Side-chain changes in an antibody Fv designed against a Flavobacterium DUF1877 family protein

The target was a DUF1877 family protein from Flavobacterium, possibly a single domain of it.

Target sequence: MGMILEFYRLSDEKIIKLKNQSEQSFAEYLEQNYASVYGKEHKENDTVFSLDKTWDVIRFLIIEADKTEHKILSGVYGEPLNGSFYNGYNFLFSENVKLISHTLQKIHYEDLLKFYNEEKMKSQMIYNATNFQLKFLKEEFEILKLAFEKSSQLDSALIINIG

Its site included the hydrophobic residues Met3, Trp55, Tyr127 and Ile162, a helical stretch bearing Glu28, Glu31 and Gln32, and loops around Asn87 and Met125. The binder was an antibody Fv, numbered sequentially along each chain. All structures and binding effects described here were computed, and none was measured.

Starting design: VH: QVQLKESGPGILQPSQTLSLTCSFSGFSLEELQGLSSWIRQPSGKGLEWLAHIFLPYFQWYNPSLKSRLKISKDTSNNQVFLKITSVDTADTATYYCVQDNGAYWGQGTSVTVSS VL: DIVLTQSPGSLAVSLGQRATISCRASESVKRRRRRPAHWYQQKPGQPPKLLIYRVSNRASGIPDRFSGSGSRTDFTLTINPVEADDVATYYCQQRRGQRVTFGAGTKLEIK

Here is the predicted structure of the unmutated complex.
Amino acid sequence: MGMILEFYRLSDEKIIKLKNQSEQSFAEYLEQNYASVYGKEHKENDTVFSLDKTWDVIRFLIIEADKTEHKILSGVYGEPLNGSFYNGYNFLFSENVKLISHTLQKIHYEDLLKFYNEEKMKSQMIYNATNFQLKFLKEEFEILKLAFEKSSQLDSALIINIG
Amino acid sequence: QVQLKESGPGILQPSQTLSLTCSFSGFSLEELQGLSSWIRQPSGKGLEWLAHIFLPYFQWYNPSLKSRLKISKDTSNNQVFLKITSVDTADTATYYCVQDNGAYWGQGTSVTVSS
Amino acid sequence: DIVLTQSPGSLAVSLGQRATISCRASESVKRRRRRPAHWYQQKPGQPPKLLIYRVSNRASGIPDRFSGSGSRTDFTLTINPVEADDVATYYCQQRRGQRVTFGAGTKLEIK
Repeated sequence: MGMILEFYRLSDEKIIKLKNQSEQSFAEYLEQNYASVYGKEHKENDTVFSLDKTWDVIRFLIIEADKTEHKILSGVYGEPLNGSFYNGYNFLFSENVKLISHTLQKIHYEDLLKFYNEEKMKSQMIYNATNFQLKFLKEEFEILKLAFEKSSQLDSALIINIG
Repeated sequence: QVQLKESGPGILQPSQTLSLTCSFSGFSLEELQGLSSWIRQPSGKGLEWLAHIFLPYFQWYNPSLKSRLKISKDTSNNQVFLKITSVDTADTATYYCVQDNGAYWGQGTSVTVSS
Repeated sequence: DIVLTQSPGSLAVSLGQRATISCRASESVKRRRRRPAHWYQQKPGQPPKLLIYRVSNRASGIPDRFSGSGSRTDFTLTINPVEADDVATYYCQQRRGQRVTFGAGTKLEIK
């Protein structure tokens, strides 16, 4: 049983409204409005984007490939809100989604493979560093790019959940 | 030999902060990356989930206790921690460290909050 | 919140007979996914031990006289035949997201 990472696309306004509600109300809203997407057939969606087992390997690789001075892609899985009741959810507002997408779309899958380093990933405790298949890495990387591309185009924010 | 071992203060007074440590030994890298949890059990009563942590960055708390709980993880030393602030006698229980959704349990550490 | 109602609270069973323990989860009117139940055994003075995960799968080293079944909101643990080593309290458990709820437990005794 593995930990799956999901993105939920919504407006900045909706995030602000949700953060002012109880944790129970927040969890209920997500369950009612965002089906948990599971499996590879659900890699493309208007509002939900799922990365199965390779999301942490992807994170390591895109940070290594990031040529920006401040390593903008280190923020790809968002940040928790201050004083939040929101268990295990990270957030990216639309401004940051656009910044990350701009850098992310310049990276191609072949660029990631140049940074593959099993020993370095193991030493950094990267999740599933030695237990993944290259075809799933490619598919999940393209889902990541799609999540940011669509959300950037729609001036949207992302909620990040792992479960 | 895979082992989880809890350690804690044994006895506290009300209003103090309870600090618990779970130490992992004998686990593979893959096993250490699983979900870590704290669960407690008052004497003669049922099980109550307190918190989870996955990697240092993903944390979940029981909503009825959330304002008092802090879970953290030190991956360098293979330890998971729990703090409970402002304890009272209702916090008297055996506290268990749990890995991988119940695949591994420690033996538990007894904590008594005496007035 | 998930409410798990276990029944009975306790039962006494003769050696060699069947024991049946029920767990009922409260329904969410807008749930889109099933939430499987898990079962734990806790012998006196010991930590809980996982018996059954995701309704019907036995954990490693669990003998086949332990079985689980059920669907949606109603789950059952069956012990057949009951042995003396089975004296314990049994808990069902379910998750909603990452929130974990346990049933109140069922104490099994030998007649």

The first design had glycine in place of heavy-chain Phe54, in CDR-H2, and was predicted to destabilize the complex. The phenyl ring had rested against target Met3, Trp55, Tyr127 and Ile162. Without it the Fv could not be placed reliably, suggesting that this hydrophobic contact helped anchor it.

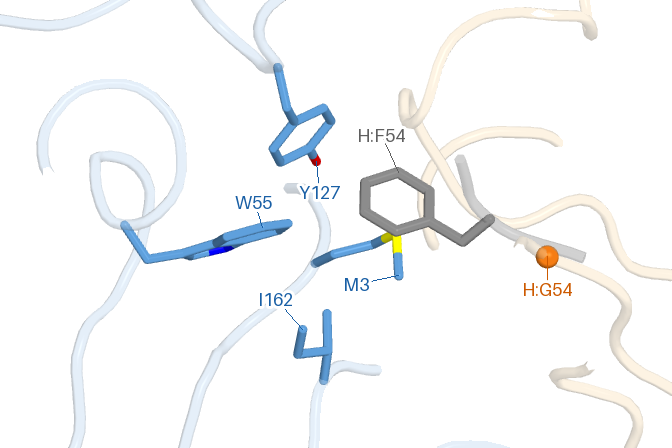
Glycine (orange) in place of heavy-chain Phe54 (gray), with target Met3, Trp55, Tyr127 and Ile162 (blue). Dashes in these pictures mark polar contacts in a single prediction; the text follows the consensus of the predictions, so the two can differ.

With isoleucine in place of heavy-chain Phe54, computed binding went down. The binding position was again uncertain. Isoleucine is hydrophobic, but its branched side chain probably could not cover the same target surface as a flat ring.

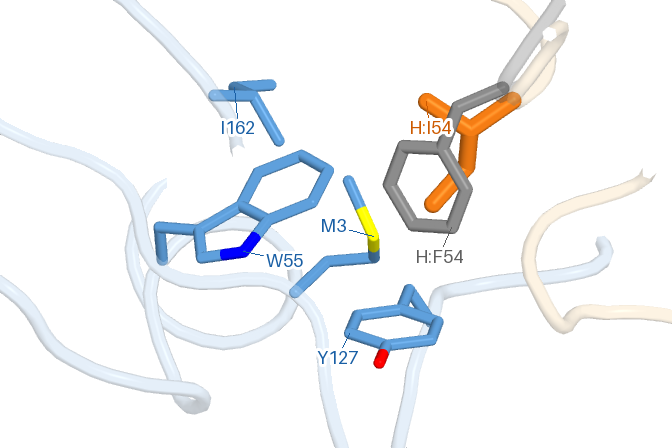
Isoleucine in place of heavy-chain Phe54, with target Met3, Trp55, Tyr127 and Ile162.

Serine in place of light-chain Arg32, in CDR-L1, left computed binding about the same, and the running best kept arginine. Arginine had lain against target Gln32, whereas serine made no lasting contact, so that interaction appeared to contribute little.

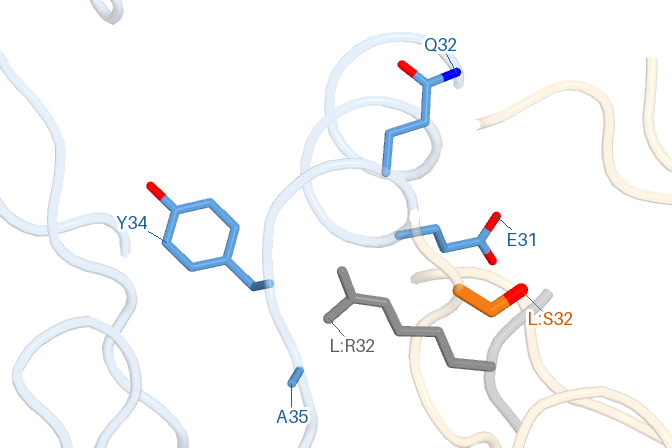
Serine in place of light-chain Arg32, with target Glu31, Gln32, Tyr34 and Ala35.

Valine in place of heavy-chain Phe54 was predicted to destabilize the complex. No dependable arrangement of the partners emerged. Smaller than isoleucine, valine presumably could not span the space between target Met3, Trp55, Tyr127 and Ile162.

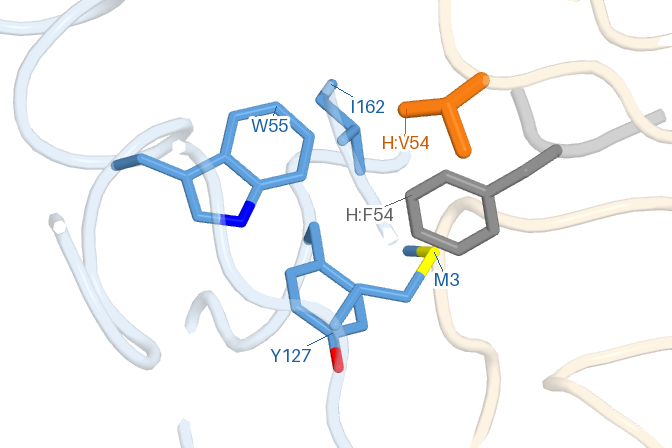
Valine in place of heavy-chain Phe54, with target Met3, Trp55, Tyr127 and Ile162.

Computed binding went down with glutamate in place of heavy-chain Gln33, in CDR-H1. Glutamine had hydrogen-bonded to the backbone of target Met125 and Ile126 and leaned on Tyr127, while the variant could not be positioned with confidence. Glutamate has a similar shape but lacks the amide NH2, so it may have offered a charge where backbone carbonyls needed a hydrogen-bond donor.

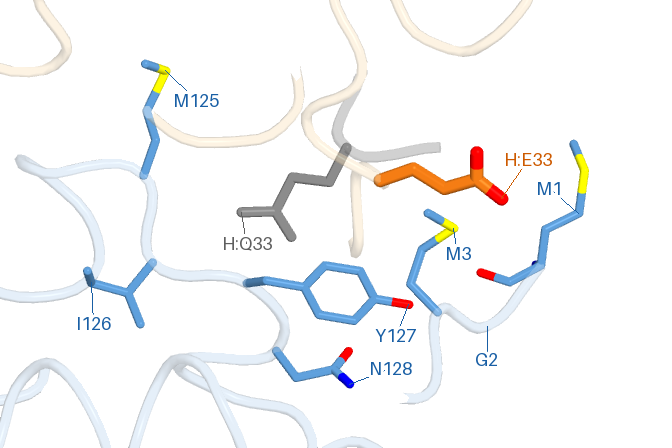
Glutamate in place of heavy-chain Gln33, with target Met1 to Met3 and Met125 to Asn128.

Arginine in place of heavy-chain Phe54 was predicted to destabilize the complex severely. The model gave no trustworthy placement. Besides removing the ring, the change would have put a positive charge among largely nonpolar target side chains, a likely reason for the larger penalty.

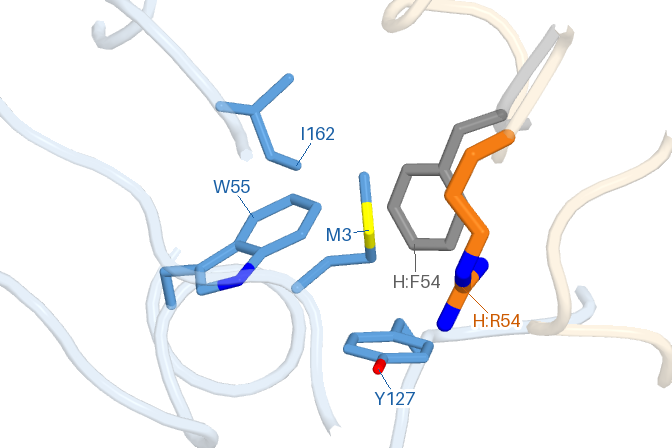
Arginine in place of heavy-chain Phe54, with the variant laid onto the earlier pose beside target Met3, Trp55, Tyr127 and Ile162.

For serine in place of heavy-chain Gln59, in CDR-H2, computed binding went down. Glutamine had shared a backbone-to-backbone hydrogen bond with target Gly88, but serine only grazed Asn87 and Gly88. New contacts of light-chain Tyr53 with target Met1 and light-chain Arg99 with target Gln24 did not compensate. Because the lost bond involved only main-chain atoms, the side chain may have acted indirectly, by shaping the loop.

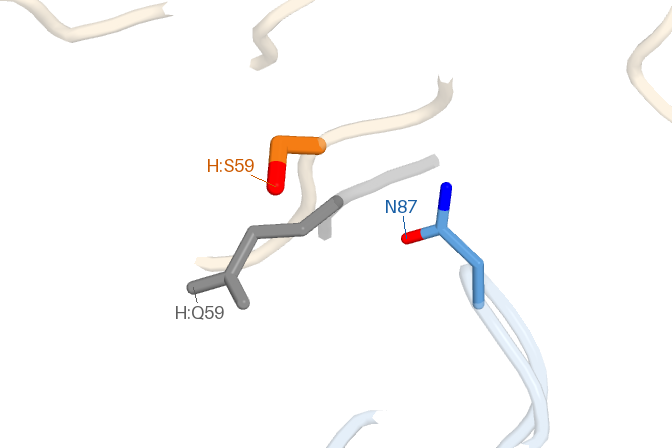
Serine in place of heavy-chain Gln59, with target Asn87.

Tryptophan in place of heavy-chain Phe54 was predicted to destabilize the complex. Its pose was unresolved. Aromatic character alone was evidently insufficient, and the larger indole may not have fitted where the phenyl ring had sat.

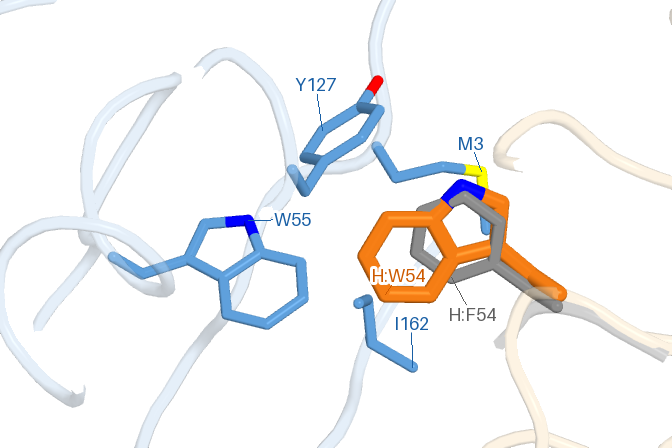
Tryptophan in place of heavy-chain Phe54, with the variant laid onto the earlier pose beside target Met3, Trp55, Tyr127 and Ile162.

With arginine in place of heavy-chain Tyr57, in CDR-H2, computed binding went up sharply, and this design became the running best. Tyrosine had made no persistent contact, whereas arginine formed a salt bridge with target Asp56, despite lying near the like-charged target Arg59. Light-chain Arg96 also gained a salt bridge with target Glu28, and light-chain Tyr53 met target Met1. Turning an idle position into a charge pair plausibly helped seat the whole Fv.

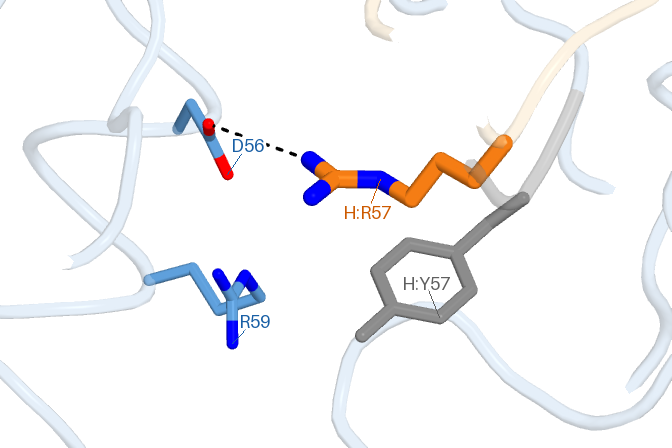
Arginine in place of heavy-chain Tyr57, with target Asp56 and Arg59.

On that background, valine in place of heavy-chain Leu55, in CDR-H2, was predicted to destabilize the complex greatly. Leucine had only brushed target Trp55, Asp56, Met125 and Tyr127. Valine held no contact, and heavy-chain Gln33 lost a hydrogen bond to the backbone of target Asn128. Such light contacts hardly explained the size of the effect; branching next to the backbone may have disturbed the loop.

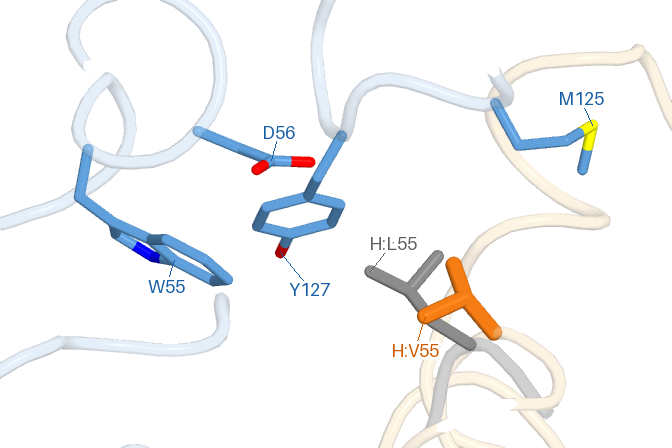
Valine in place of heavy-chain Leu55, with target Trp55, Asp56, Met125 and Tyr127.

Serine in place of light-chain Arg99, in CDR-L3, made no appreciable difference to computed binding and was not carried forward. Arginine's contact with target Gln24 disappeared, which suggested that it was dispensable.

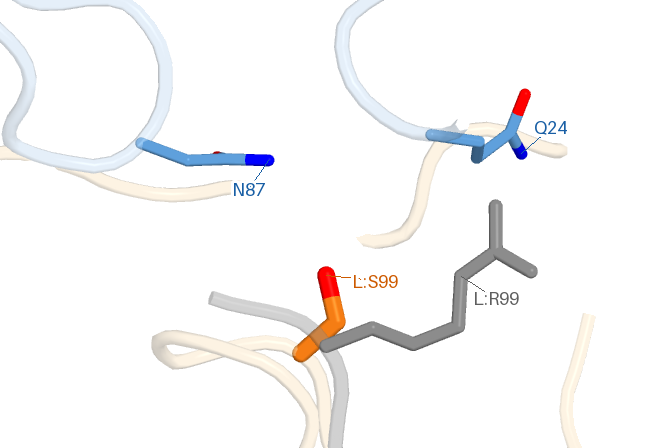
Serine in place of light-chain Arg99, with target Gln24 and Asn87.

Leucine in place of heavy-chain Phe54 sent computed binding down. Leucine still reached target Met3 and Tyr127, but not Trp55 or Ile162. Heavy-chain Leu55 and Pro56 settled against target Met125, and Leu55 also against Tyr127. However, heavy-chain Gln33 lost its hold on target Ile126 and Tyr127, and heavy-chain Trp60 lost a hydrogen bond to the backbone of target Asn87. Incomplete filling of the hydrophobic patch seemed to loosen the neighboring interactions too.

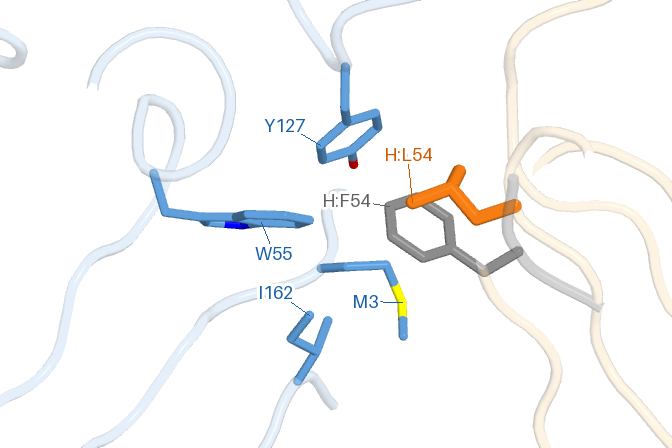
Leucine in place of heavy-chain Phe54, with target Met3, Trp55, Tyr127 and Ile162.

Leucine in place of light-chain Arg31, in CDR-L1, was predicted to stabilize the complex and joined heavy-chain Arg57 in the running best. Arginine had both lain against target Glu31 and formed a salt bridge with it, and leucine kept only the close contact. The contacts alone did not account for the gain. Light-chain Arg35 and Arg96 had also paired with that glutamate, so the bridge may have been redundant, and its removal may have eased charge crowding in an arginine-rich loop.

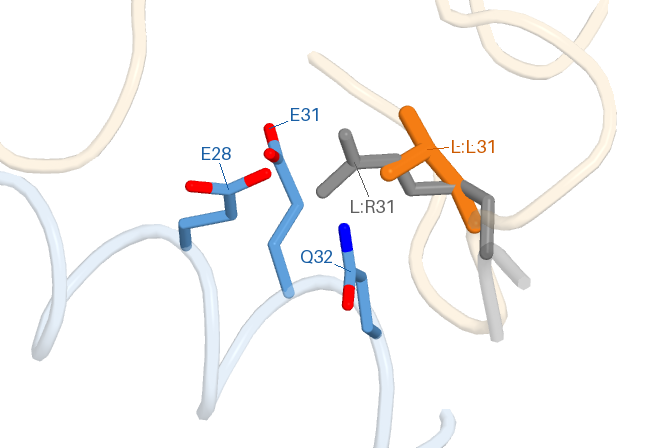
Leucine in place of light-chain Arg31, with target Glu28, Glu31 and Gln32.

Computed binding went down relative to the new running best with glutamate in place of light-chain Arg96, in CDR-L3. Arginine had contacted target Ala27 and Glu28 and formed a salt bridge with Glu31. Glutamate still touched Ala27 but sat close to both acidic residues, and light-chain Glu27 also came near target Glu28. Exchanging attraction for repulsion along this helix was the likely cause.

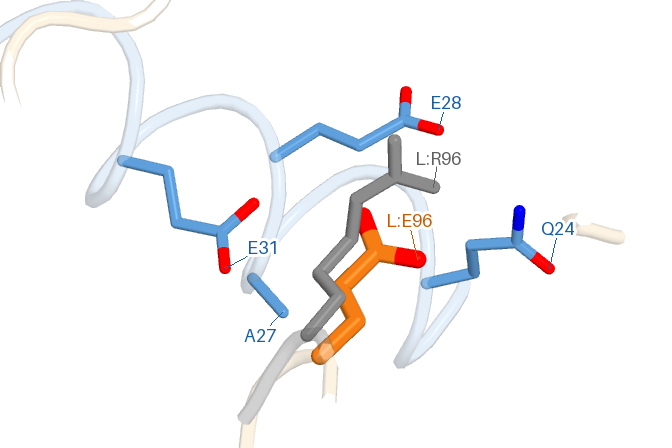
Glutamate in place of light-chain Arg96, with target Gln24, Ala27, Glu28 and Glu31.

Leucine in place of light-chain Lys30, in CDR-L1, was predicted to destabilize the complex markedly. Lysine had only skimmed target Gln32, whereas leucine pressed against target Glu31 and the pose shifted. Light-chain Leu31 lost its contact with that glutamate. Light-chain Arg32 gave up its backbone hydrogen bond to target Glu31 and its contact with Gln32, meeting Tyr38 instead. The new leucine appeared to pull the loop out of register, at the expense of its neighbors.

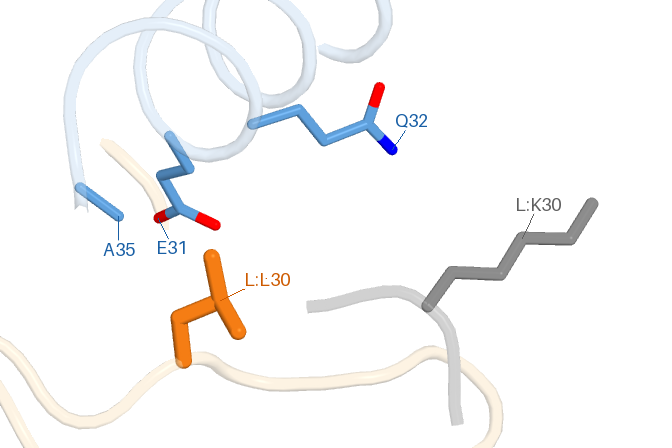
Leucine in place of light-chain Lys30, with the old binder laid onto the new pose beside target Glu31, Gln32 and Ala35.

With tyrosine in place of heavy-chain Phe58, in CDR-H2, computed binding went up, and the change entered the running best. Phenylalanine had contacted only target Ile162 in the preceding running best, while tyrosine also lay against Trp55 and Phe85. Heavy-chain Arg57 gained a salt bridge with target Glu79, and light-chain Arg33 a hydrogen bond to the backbone of target Tyr34. The added hydroxyl had no evident hydrogen-bond partner, so the benefit may have come from a better-seated ring.

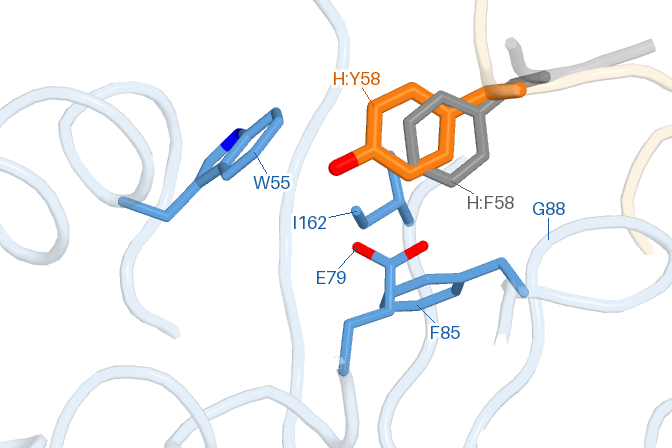
Tyrosine in place of heavy-chain Phe58, with target Trp55, Glu79, Phe85, Gly88 and Ile162.

Valine in place of heavy-chain Phe54, now on this background, was predicted to destabilize the complex substantially. The ring's contacts with target Met3, Trp55, Tyr127 and Ile162 once more gave way to an uncertain placement. The accumulated improvements apparently could not substitute for this anchor.

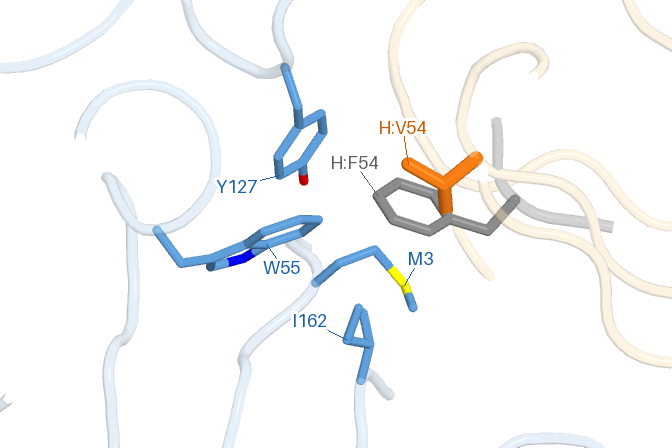
Valine in place of heavy-chain Phe54 in the later design, with target Met3, Trp55, Tyr127 and Ile162.

The best design overall carried heavy-chain Arg57 and Tyr58 and light-chain Leu31. Its computed binding was far above that of the starting design, and its interface was modelled with confidence.

Final design: VH: QVQLKESGPGILQPSQTLSLTCSFSGFSLEELQGLSSWIRQPSGKGLEWLAHIFLPRYQWYNPSLKSRLKISKDTSNNQVFLKITSVDTADTATYYCVQDNGAYWGQGTSVTVSS VL: DIVLTQSPGSLAVSLGQRATISCRASESVKLRRRRPAHWYQQKPGQPPKLLIYRVSNRASGIPDRFSGSGSRTDFTLTINPVEADDVATYYCQQRRGQRVTFGAGTKLEIK

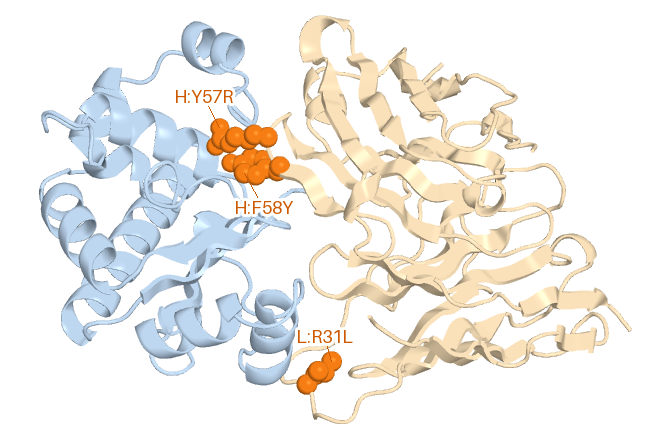
The final complex, with the target in pale blue, the binder in pale orange and side chains differing from the start as orange spheres.

The predictions favored a hydrophobic anchor supported by well-placed polar groups. Heavy-chain position 54 called for phenylalanine against target Met3, Trp55, Tyr127 and Ile162, since every smaller, larger or charged replacement tried fared worse. Tyrosine at heavy-chain 58 extended the aromatic contact to target Phe85. Arginine was favored at heavy-chain 57, within reach of target Asp56 or, in the final model, Glu79. Heavy-chain Gln33 and Gln59 were best retained for their bonds to the target backbone, and heavy-chain Leu55 despite its sparse contacts.

Along the acidic helix, the predictions favored arginine at light-chain 96, facing target Glu28 and Glu31, with leucine at light-chain 31 and lysine at light-chain 30. Light-chain positions 32 and 99 tolerated serine when tested. The changes to avoid were loss of the heavy-chain Phe54 ring, acidic side chains at heavy-chain 33 or light-chain 96, and substitutions that unsettled neighboring contacts, even at positions that scarcely met the target themselves.